A leucine on one of the target's strands lies among the valine, phenylalanine and further leucine side chains that give this site its hydrophobic character. The target is a bacterial hydroxyacylglutathione hydrolase, or possibly one domain of it, and the binder is a 64-residue minibinder. Every structure and every effect on binding described here comes from computational prediction, not from measurement.

Target sequence: MLDTPGHTFCHVCLKLVEQEKAKALFTGDTLFNAGVGNCYRGGDPEILAQTVLEQIYPLENEILLYPGHDYLESNLKFTLSLDPSNQDAIDTLEESARLQKDVEFLTTNLGKEKKINTFLQCDHPSEDLKKNVQKKSDLKLLPNDPKSLFVSLRSLRDHW

Starting binder sequence: MRRFRLPASDGTYFELLSDSDDPEEALRKILNQAKARARRDKIIKKIIKLFEKVLETNFHPFRR

Here is the predicted structure of the unmutated complex.
């Protein structure tokens, strides 16, 4: 497997389990705060969707998340571009604005991520999210399965 | 995707989900990323120390 600068199709996550409870997840370049990794250097958005939706999303909401990079502010702006009434994303963006960049990092758990990360909302998307994804993707009909919505979001983020 | 269980101590382990053929390289990449953000986070610093011990136990460079 070739490991190059930028993302490839390699997905790595490390879960810490203590006393039969998952405590922390190190998500590398697969899942970020309010976003996910991209696929433009040999990745496959359907495999990324499968990894995130089948392996990460079902985990316990209390798991602390430690992504490989901090893209929180830009990812929250993407969330709000599609779901502008998302109060959790609004509050989190305000909170992130008070942090010292590259020195302080907002640590989230999976439960919070499900409120601010559009890629973790594909199972139960808001009406605004559905409407805006359909509109911005120029689709006559929005697919109703989570994996297809995830892939549409990845495409929108790639061109945002 | 493959799953690997890496024991850390009694009742504690890491579970690696990876499509990489080289799990040591993947783990070291994750460790380096965690260290870069661990400046003021006491919880992550404790986890990093445990993570480093697991790497030494399973992938010692002078015992290969």
């Amino acid at each position: 497997m070739l490991d190059t600068p930028g993302h490839t199709f390699c997905h790595v996550c490390l879960k810490l389990v203590e006393q039969e409870k998952a405590k922390a997840l190190f998500t590398g370049d697969t899942l970020f705060n309010a976003g996910v990794g991209n696929c433009y250097r040999g990745g496959d958005p359907e495999i990324l969707a499968q990894t995130v939706l089948e392996q990460i999303y079902p985990l316990e909401n209390e798991i602390l998340l430690y992504p490989g990079h901090d893209y929180l502010e830009s990812n929250l702006k993407f969330t709000l571009s599609l779901d502008p009434s998302n109060q959790d994303a609004i509050d989190t963006l305000e909170e992130s604005a008070r942090l010292q960049k590259d020195v302080e990092f907002l640590t989230t758990n999976l439960g919070k991520e499900k409120k601010i990360n559009t890629f973790l909302q594909c199972d139960h998307p808001s009406e605004d999210l559905k409407k805006n994804v359909q509109k911005k993707s120029d689709l006559k009909l929005l697919p109703n399965d989570p994996k297809s919505l995830f892939v549409s979001l990845r495409s929108l983020r790639d061109h945002w | 995707m493959r799953r690997f269980r890496l024991p850390a101590s009694d009742g504690t382990y890491f579970e690696l989900l990876s499509d990489s053929d080289d799990p040591e390289e993947a783990l070291r990449k994750i460790l380096n990323q965690a260290k870069a953000r661990a400046r003021r986070d006491k919880i992550i610093k404790k986890i990093i120390k445990l993570f480093e011990k697991v790497l030494e136990t399973n992938f010692h460079p002078f015992r290969r």

In the starting model, the binder's second strand pairs through its backbone with target Cys13, Lys15 and Val17. Side chains from this strand and from two binder helices cover target Val12, Leu14, Leu16 and Phe26. The end of the first helix and the loop after it reach target Pro67, Gly68 and the loop around Phe105. All mutations are in the binder, and each step is made on, and compared with, the current lead, the best design up to that point.

## Step 1: G11Q, L16F, R37K, D41T

Together, G11Q, L16F, R37K and D41T are predicted to weaken binding sharply. Binder Thr41 loses the loop hydrogen bond that aspartate made to target Thr107. The other three retain contacts: binder Gln11 adds side-chain contact with target Gln19, Phe16 reaches target Val12 as well as Leu14, and Lys37 meets target Pro67, His69 and Phe105. Binder Arg3 also loses its hydrogen bond to target Gln55. A bulky ring at strand position 16 may disturb the fit, but no mutation is isolated. The starting design remains the current lead.

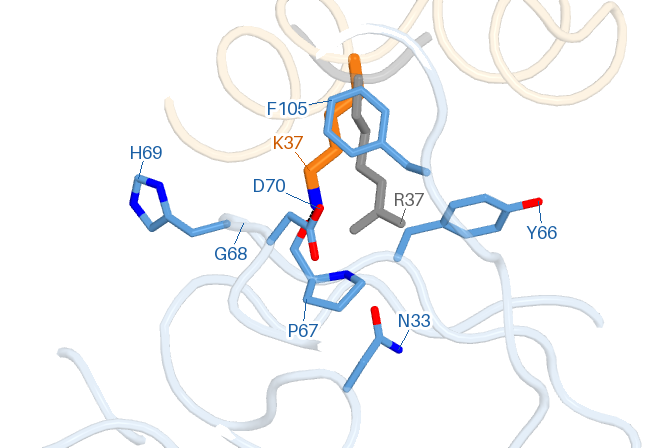
R37K near target Pro67, His69 and Phe105, with the old side chain in gray, the new one in orange and target residues in blue. The close-ups each come from a single predicted structure, whose polar contacts are dashed; only those that persist from model to model count as bonds in the text.

## Step 2: R40Y

R40Y leaves predicted binding about the same. This binder loop position gives up a salt bridge with target Glu104 and instead lays a ring against target Val103 and Phe105, while binder Asp41 loses its hydrogen bond to target Thr107. The nonpolar contact plausibly offsets the polar losses. The mutation is not kept.

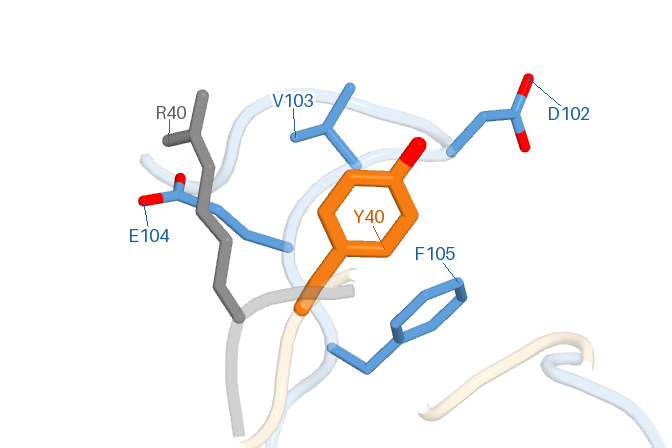
R40Y beside target Val103, Glu104 and Phe105.

## Step 3: A36R

A36R is predicted to strengthen binding. In the binder's first helix, alanine only grazes target Phe105, and the longer arginine brushes target Gly68 and His69 as well. Binder Ile30 also gains contact with target Leu14, but it does so in step 2 without benefit, so the contacts do not clearly explain the gain. This variant becomes the current lead.

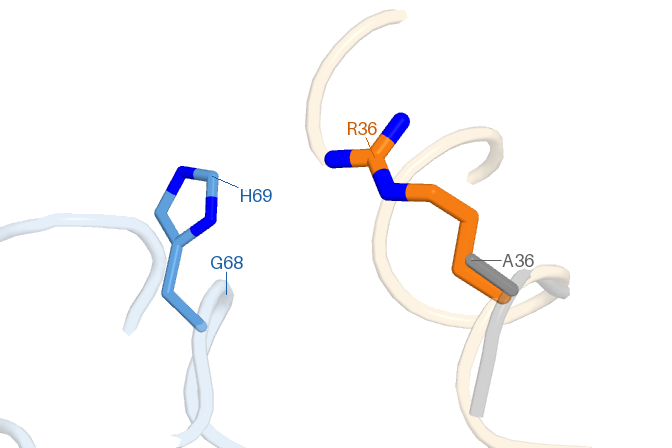
A36R near target Gly68 and His69.

## Step 4: T12V, K29A, R37M, A38S

A large drop in predicted binding follows T12V, K29A, R37M and A38S. Binder Ala29 cannot form lysine's salt bridge with target Asp29. Binder Met37 keeps target Phe105 but trades Pro67 for His69 and Asp70, while binder Val12 rests against target Glu18 and binder Ser38 skims target Tyr66. Removing two positive charges and bringing nonpolar groups up to acidic residues may be unfavorable, though the effects cannot be separated. All four are discarded.

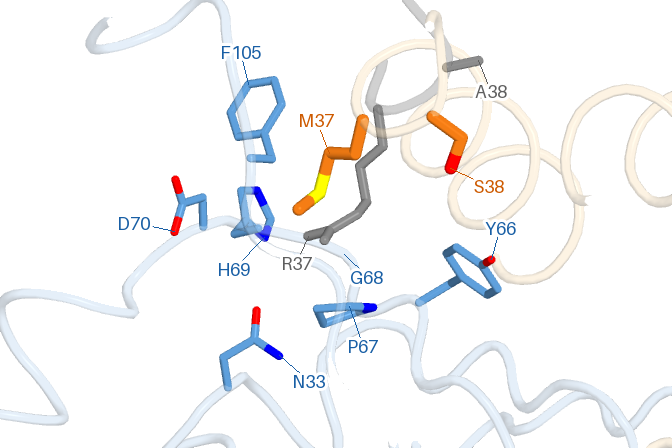
R37M and A38S near target Tyr66, Pro67, His69, Asp70 and Phe105.

## Step 5: Q33H

Q33H is predicted to weaken binding. Glutamine in the binder's first helix lies against target Gly68 and hydrogen-bonds to target Asp29, whereas histidine keeps only the Gly68 contact. Binder Arg37 gains a hydrogen bond to the backbone of target Leu106, which apparently does not make up for the loss in this background. The current lead keeps Gln33.

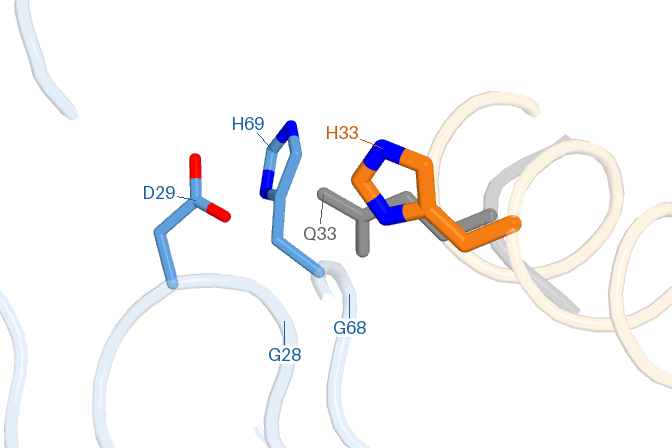
Q33H near target Asp29 and Gly68.

## Step 6: K46R

With K46R, predicted binding is essentially unchanged. Lysine in the binder's second helix has no lasting target contact, while arginine forms a salt bridge with target Glu18. Binder Thr12 also meets that glutamate, but binder Arg40 loses its salt bridge with target Glu104. The gains and loss may cancel, and the mutation is not adopted at this step.

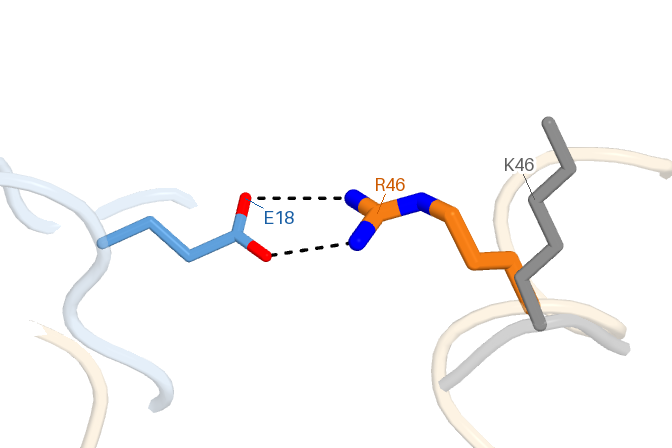
K46R beside target Glu18.

## Step 7: F51W

F51W is predicted to weaken binding severely. Phenylalanine in the binder's second helix rests on target Leu14, and tryptophan touches both Leu14 and Phe26. Meanwhile, binder Ile30 shifts its contact from target Leu14 to Cys13. The larger ring probably crowds the hydrophobic center, so reaching an additional residue need not mean a better fit. The current lead is unchanged.

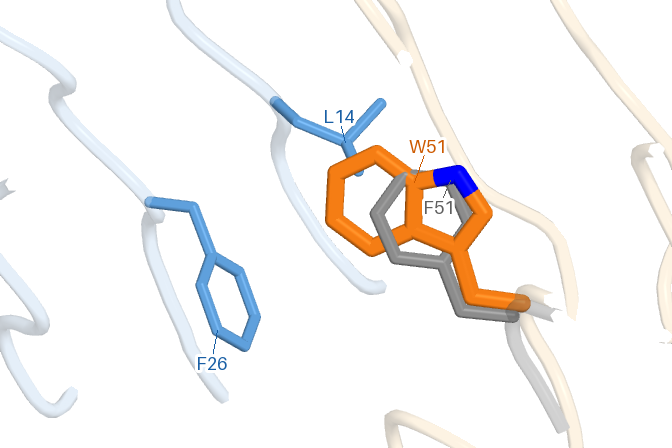
F51W against target Leu14 and Phe26.

## Step 8: Q33N

Predicted binding weakens with Q33N. Binder Asn33 stays against target Gly68 and hydrogen-bonds to its backbone, but, being one carbon shorter than glutamine, it no longer bonds to target Asp29. Both single replacements at this position lose that bond, which suggests that it is useful in the current lead. Gln33 stays.

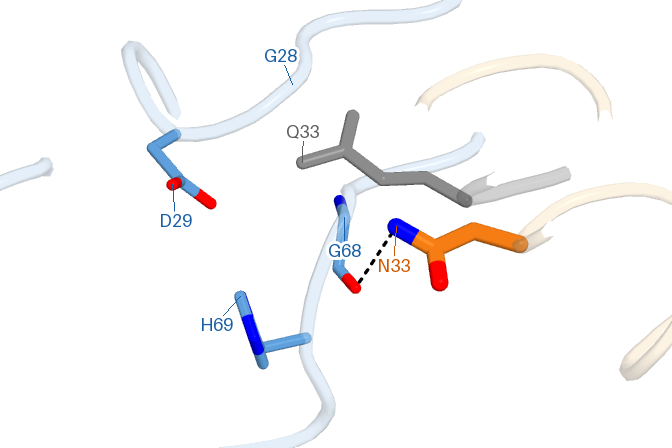
Q33N near target Asp29 and Gly68.

## Step 9: L17T, Q33H, I44L, K46R

The combination of L17T, Q33H, I44L and K46R is predicted to strengthen binding. Binder Thr17 keeps the backbone hydrogen bond to target Cys13 and drops leucine's contact with target Gln55. Binder Leu44 covers target Phe26 and Tyr66 as isoleucine did, Arg46 pairs with target Glu18, and His33 only grazes target Gly68. Target Asp29 loses its bonds to both binder positions 29 and 33, so these are evidently dispensable here.

Since Q33H alone is unfavorable and K46R alone is neutral, the gain may come from threonine's preference for strands, from the fit of leucine, or from the mutations acting together. All four enter the current lead.

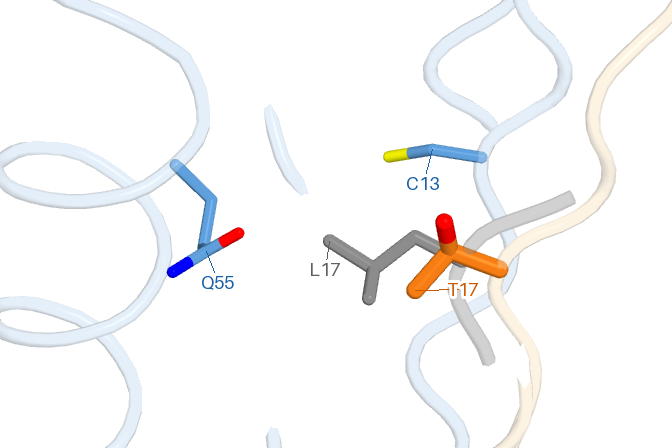
L17T near target Cys13 and Gln55.

## Step 10: D10S, S18T, I30V, F51M

Predicted binding strengthens with D10S, S18T, I30V and F51M. Binder Thr18 hydrogen-bonds to the backbone of target His11, which serine only brushed. The smaller binder Val30 keeps isoleucine's contacts with target Val12, Leu14 and Phe26, and binder Met51 reaches target Phe26 as well as Leu14. Binder Leu50 gains contact with target Leu16, while position 10 has no steady contact before or after.

Methionine meets the same target residues as tryptophan in step 7, perhaps with less crowding because it is slim and flexible. No single mutation can be credited, and all four are carried forward.

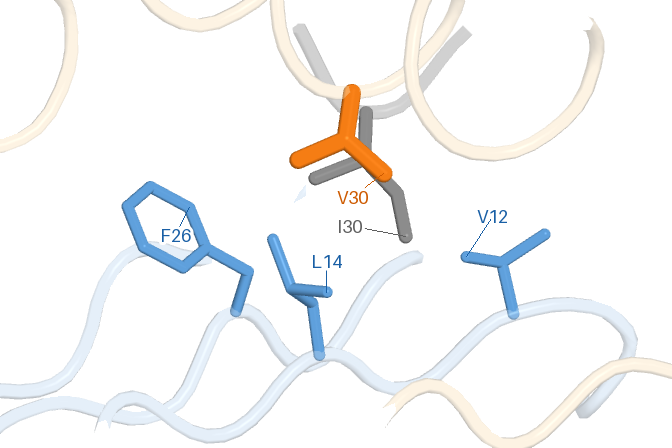
I30V against target Val12, Leu14 and Phe26.

## Step 11: T12D, E15F, R37G, L44T

T12D, E15F, R37G and L44T together are predicted to weaken binding greatly. Binder Asp12 puts a negative charge beside target Glu18, and Phe15 gives up the salt bridge with target Lys15. Binder Gly37 leaves target Phe105 almost untouched, while Thr44 hydrogen-bonds to target Tyr66 but no longer covers Phe26. Binder Arg40 also loses target Val103 and Glu104. Charge repulsion, lost nonpolar contact and a helix loosened by glycine could each contribute. None is kept.

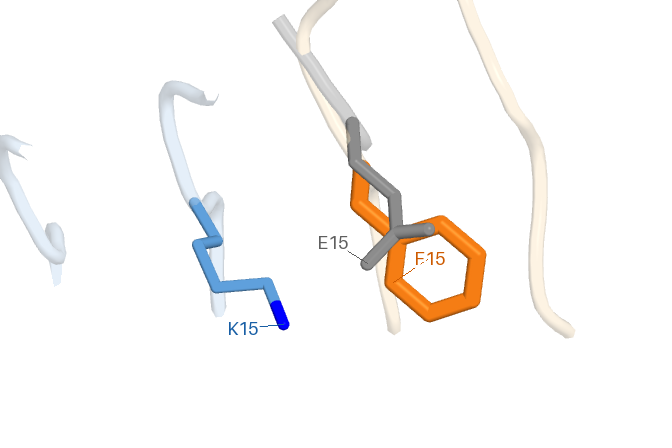
E15F beside target Lys15.

## Step 12: Y13A, L16Y, R40K, R46V

Much weaker binding is predicted for Y13A, L16Y, R40K and R46V. Binder Ala13 keeps the backbone bond to target Val17 but loses the ring's contact with it. Binder Tyr16 still meets target Leu14, Lys40 keeps the salt bridge with target Glu104 but loses Val103, and Val46 loses the salt bridge with target Glu18. Binder Asp19 also loses its backbone bond to target His11. As in step 1, a ring at position 16 may disturb the strand pairing, although it is not tested alone. The current lead stands.

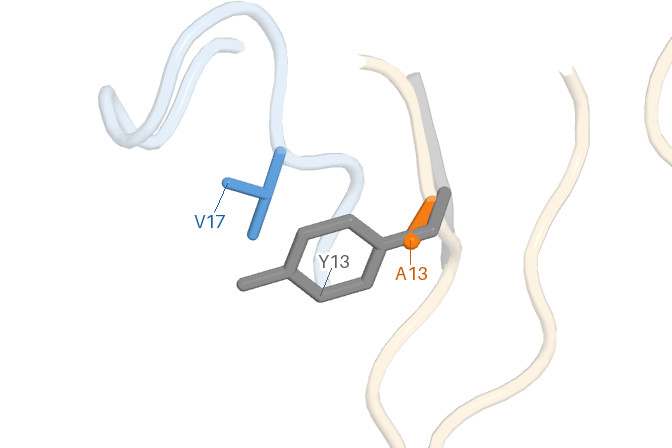
Y13A beside target Val17.

## Step 13: E15F

On its own, E15F makes little difference to predicted binding. The binder strand keeps its backbone bond to target Lys15, and the ring lies against the lysine side chain, losing only the salt bridge. That charge pair therefore seems dispensable, and the drop in step 11 probably involves the other mutations. Glu15 is retained.

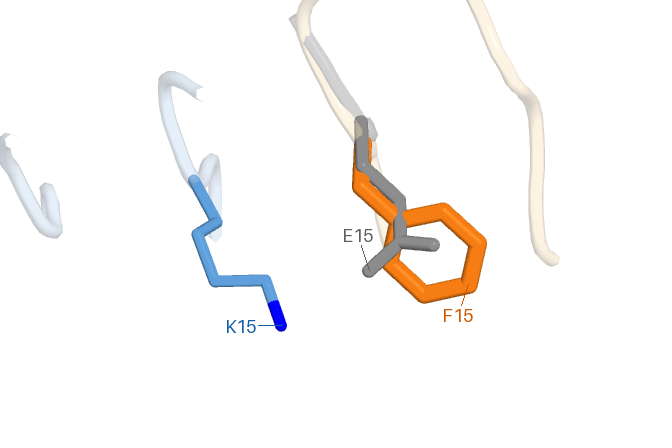
E15F next to target Lys15.

## Step 14: L27F

L27F is predicted to leave binding roughly level. Both side chains reach target Leu14 from the binder's first helix, although with phenylalanine present, binder Met51 loses contact with target Phe26. This position appears to have room for a ring without profiting from it. The current lead keeps Leu27.

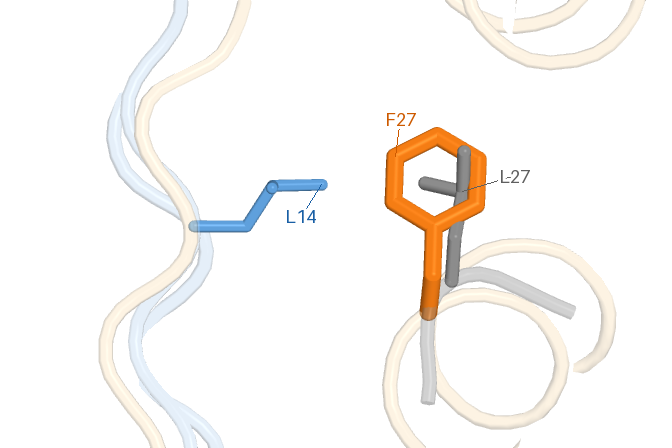
L27F against target Leu14.

## Step 15: Y13F, F14D, D41Y, L50H

Y13F, F14D, D41Y and L50H are predicted to weaken binding drastically. The variant cannot be placed reliably on the target, so its contacts are unknown. In the current lead, binder Tyr13 lies against target Val17, Phe14 covers target Leu14 and Leu16, Asp41 bonds to target Thr107, and Leu50 touches target Leu16. Putting aspartate and histidine against the hydrophobic patch is a plausible but unproven cause. The variant is dropped.

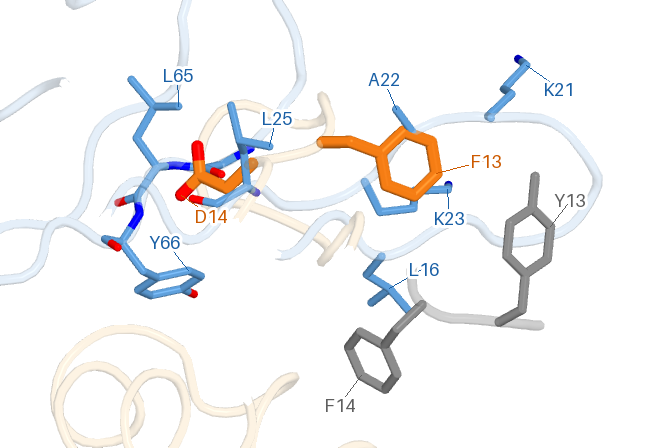
Y13F and F14D, with the variant laid onto the earlier design's pose, near target Leu16, Leu64 and Tyr66.

## Step 16: R37K

No appreciable change in predicted binding follows R37K. Lysine, like arginine, rests against target Phe105 from the binder's first helix, while binder Arg40 loses contact with target Val103. Either long, basic side chain seems to serve, which makes R37K an unlikely sole cause of the drop in step 1, although the background differs. Arg37 remains.

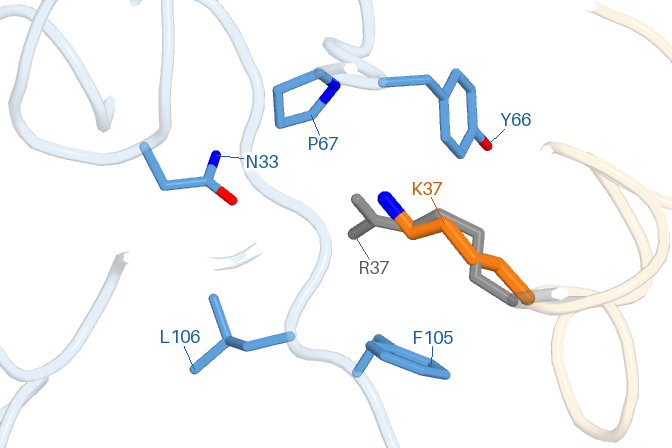
R37K near target Tyr66, Pro67 and Phe105.

## Step 17: M1P

Predicted binding holds about steady with M1P. Methionine at the binder's N terminus touches target His11, and proline has no lasting contact. This peripheral interaction appears to contribute little. The mutation is not carried forward.

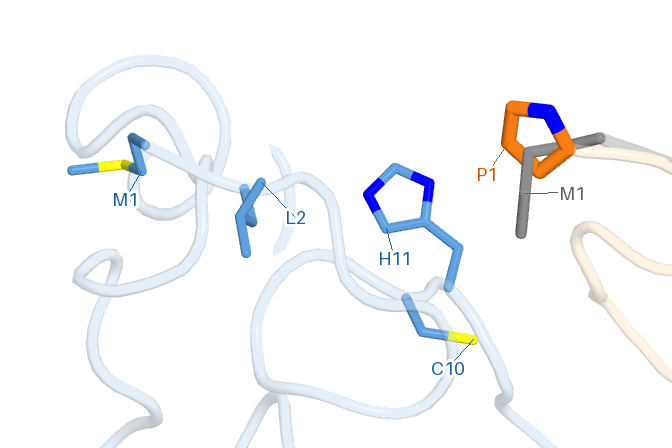
M1P near target Cys10 and His11.

## Step 18: S9I, R37M, R40I, F59L

S9I, R37M, R40I and F59L are together predicted to weaken binding. Binder positions 9 and 59 make no steady target contact before or after. Binder Met37 keeps target Phe105 and adds Tyr66, whereas Ile40 loses target Val103 and the salt bridge with Glu104. Because R40Y gives up that bridge without cost in step 2, the loss of both charge and nonpolar contact may matter here, though no mutation is isolated. The current lead is unchanged.

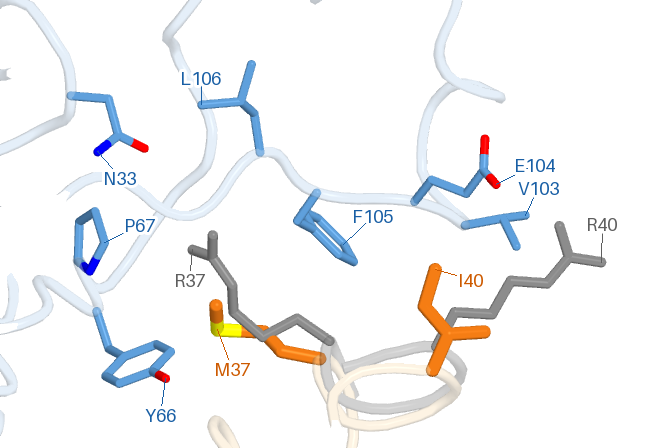
R37M and R40I near target Tyr66, Val103, Glu104 and Phe105.

## The final design and what the target favors

The best design is the one from step 10. It carries D10S, L17T, S18T, I30V, Q33H, A36R, I44L, K46R and F51M, has a confidently modelled interface, and is predicted to bind much more strongly than the starting design.

Final binder sequence: MRRFRLPASSGTYFELTTDSDDPEEALRKVLNHAKRRARRDKILKRIIKLMEKVLETNFHPFRR

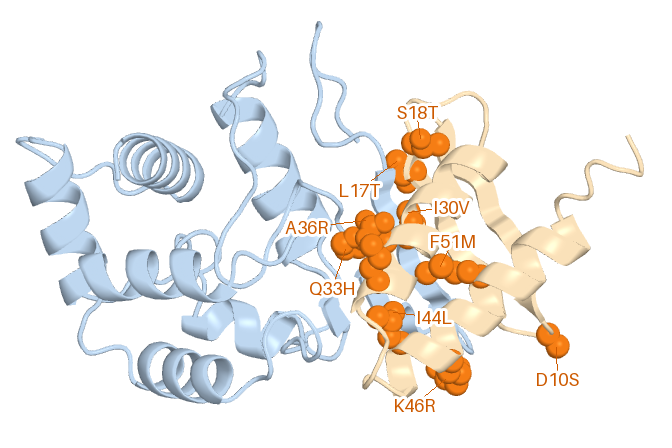
The whole final complex, with the target in pale blue, the binder in pale orange and the side chains that differ from the start as orange spheres.

The predictions favor a binder whose residues 11 to 19 run along the target from Gln19 back to His11, joined by backbone hydrogen bonds. Within this stretch, the best design sets Tyr13 against target Val17 and has threonines at positions 17 and 18. Beside the paired strands, target Val12, Leu14, Leu16 and Phe26 call for well-fitted nonpolar side chains, supplied by binder Phe14, Leu16, Leu27, Val30, Leu44, Ile47, Leu50 and Met51. Room for bulk varies: phenylalanine is tolerated at position 27, while tryptophan at position 51 is strongly disfavored.

At the rim, the predictions favor a long, basic side chain at binder position 37 against target Phe105, and either arginine or tyrosine at position 40 beside target Val103. Arginine is preferred to alanine at position 36, for reasons the contacts leave open. The best choice at position 33 appears to depend on the surrounding sequence, and the final histidine hydrogen-bonds to the backbone of target Pro67 and Gly68. Individual salt bridges to target Lys15, Glu18, Asp29 and Glu104 seem to matter less than the fit of the center.

Other changes to avoid, each seen only in combinations predicted to weaken binding, are polar side chains at binder positions 14, 44 and 50, aromatic rings at position 16, an acid at position 12 beside target Glu18, and glycine or methionine at position 37.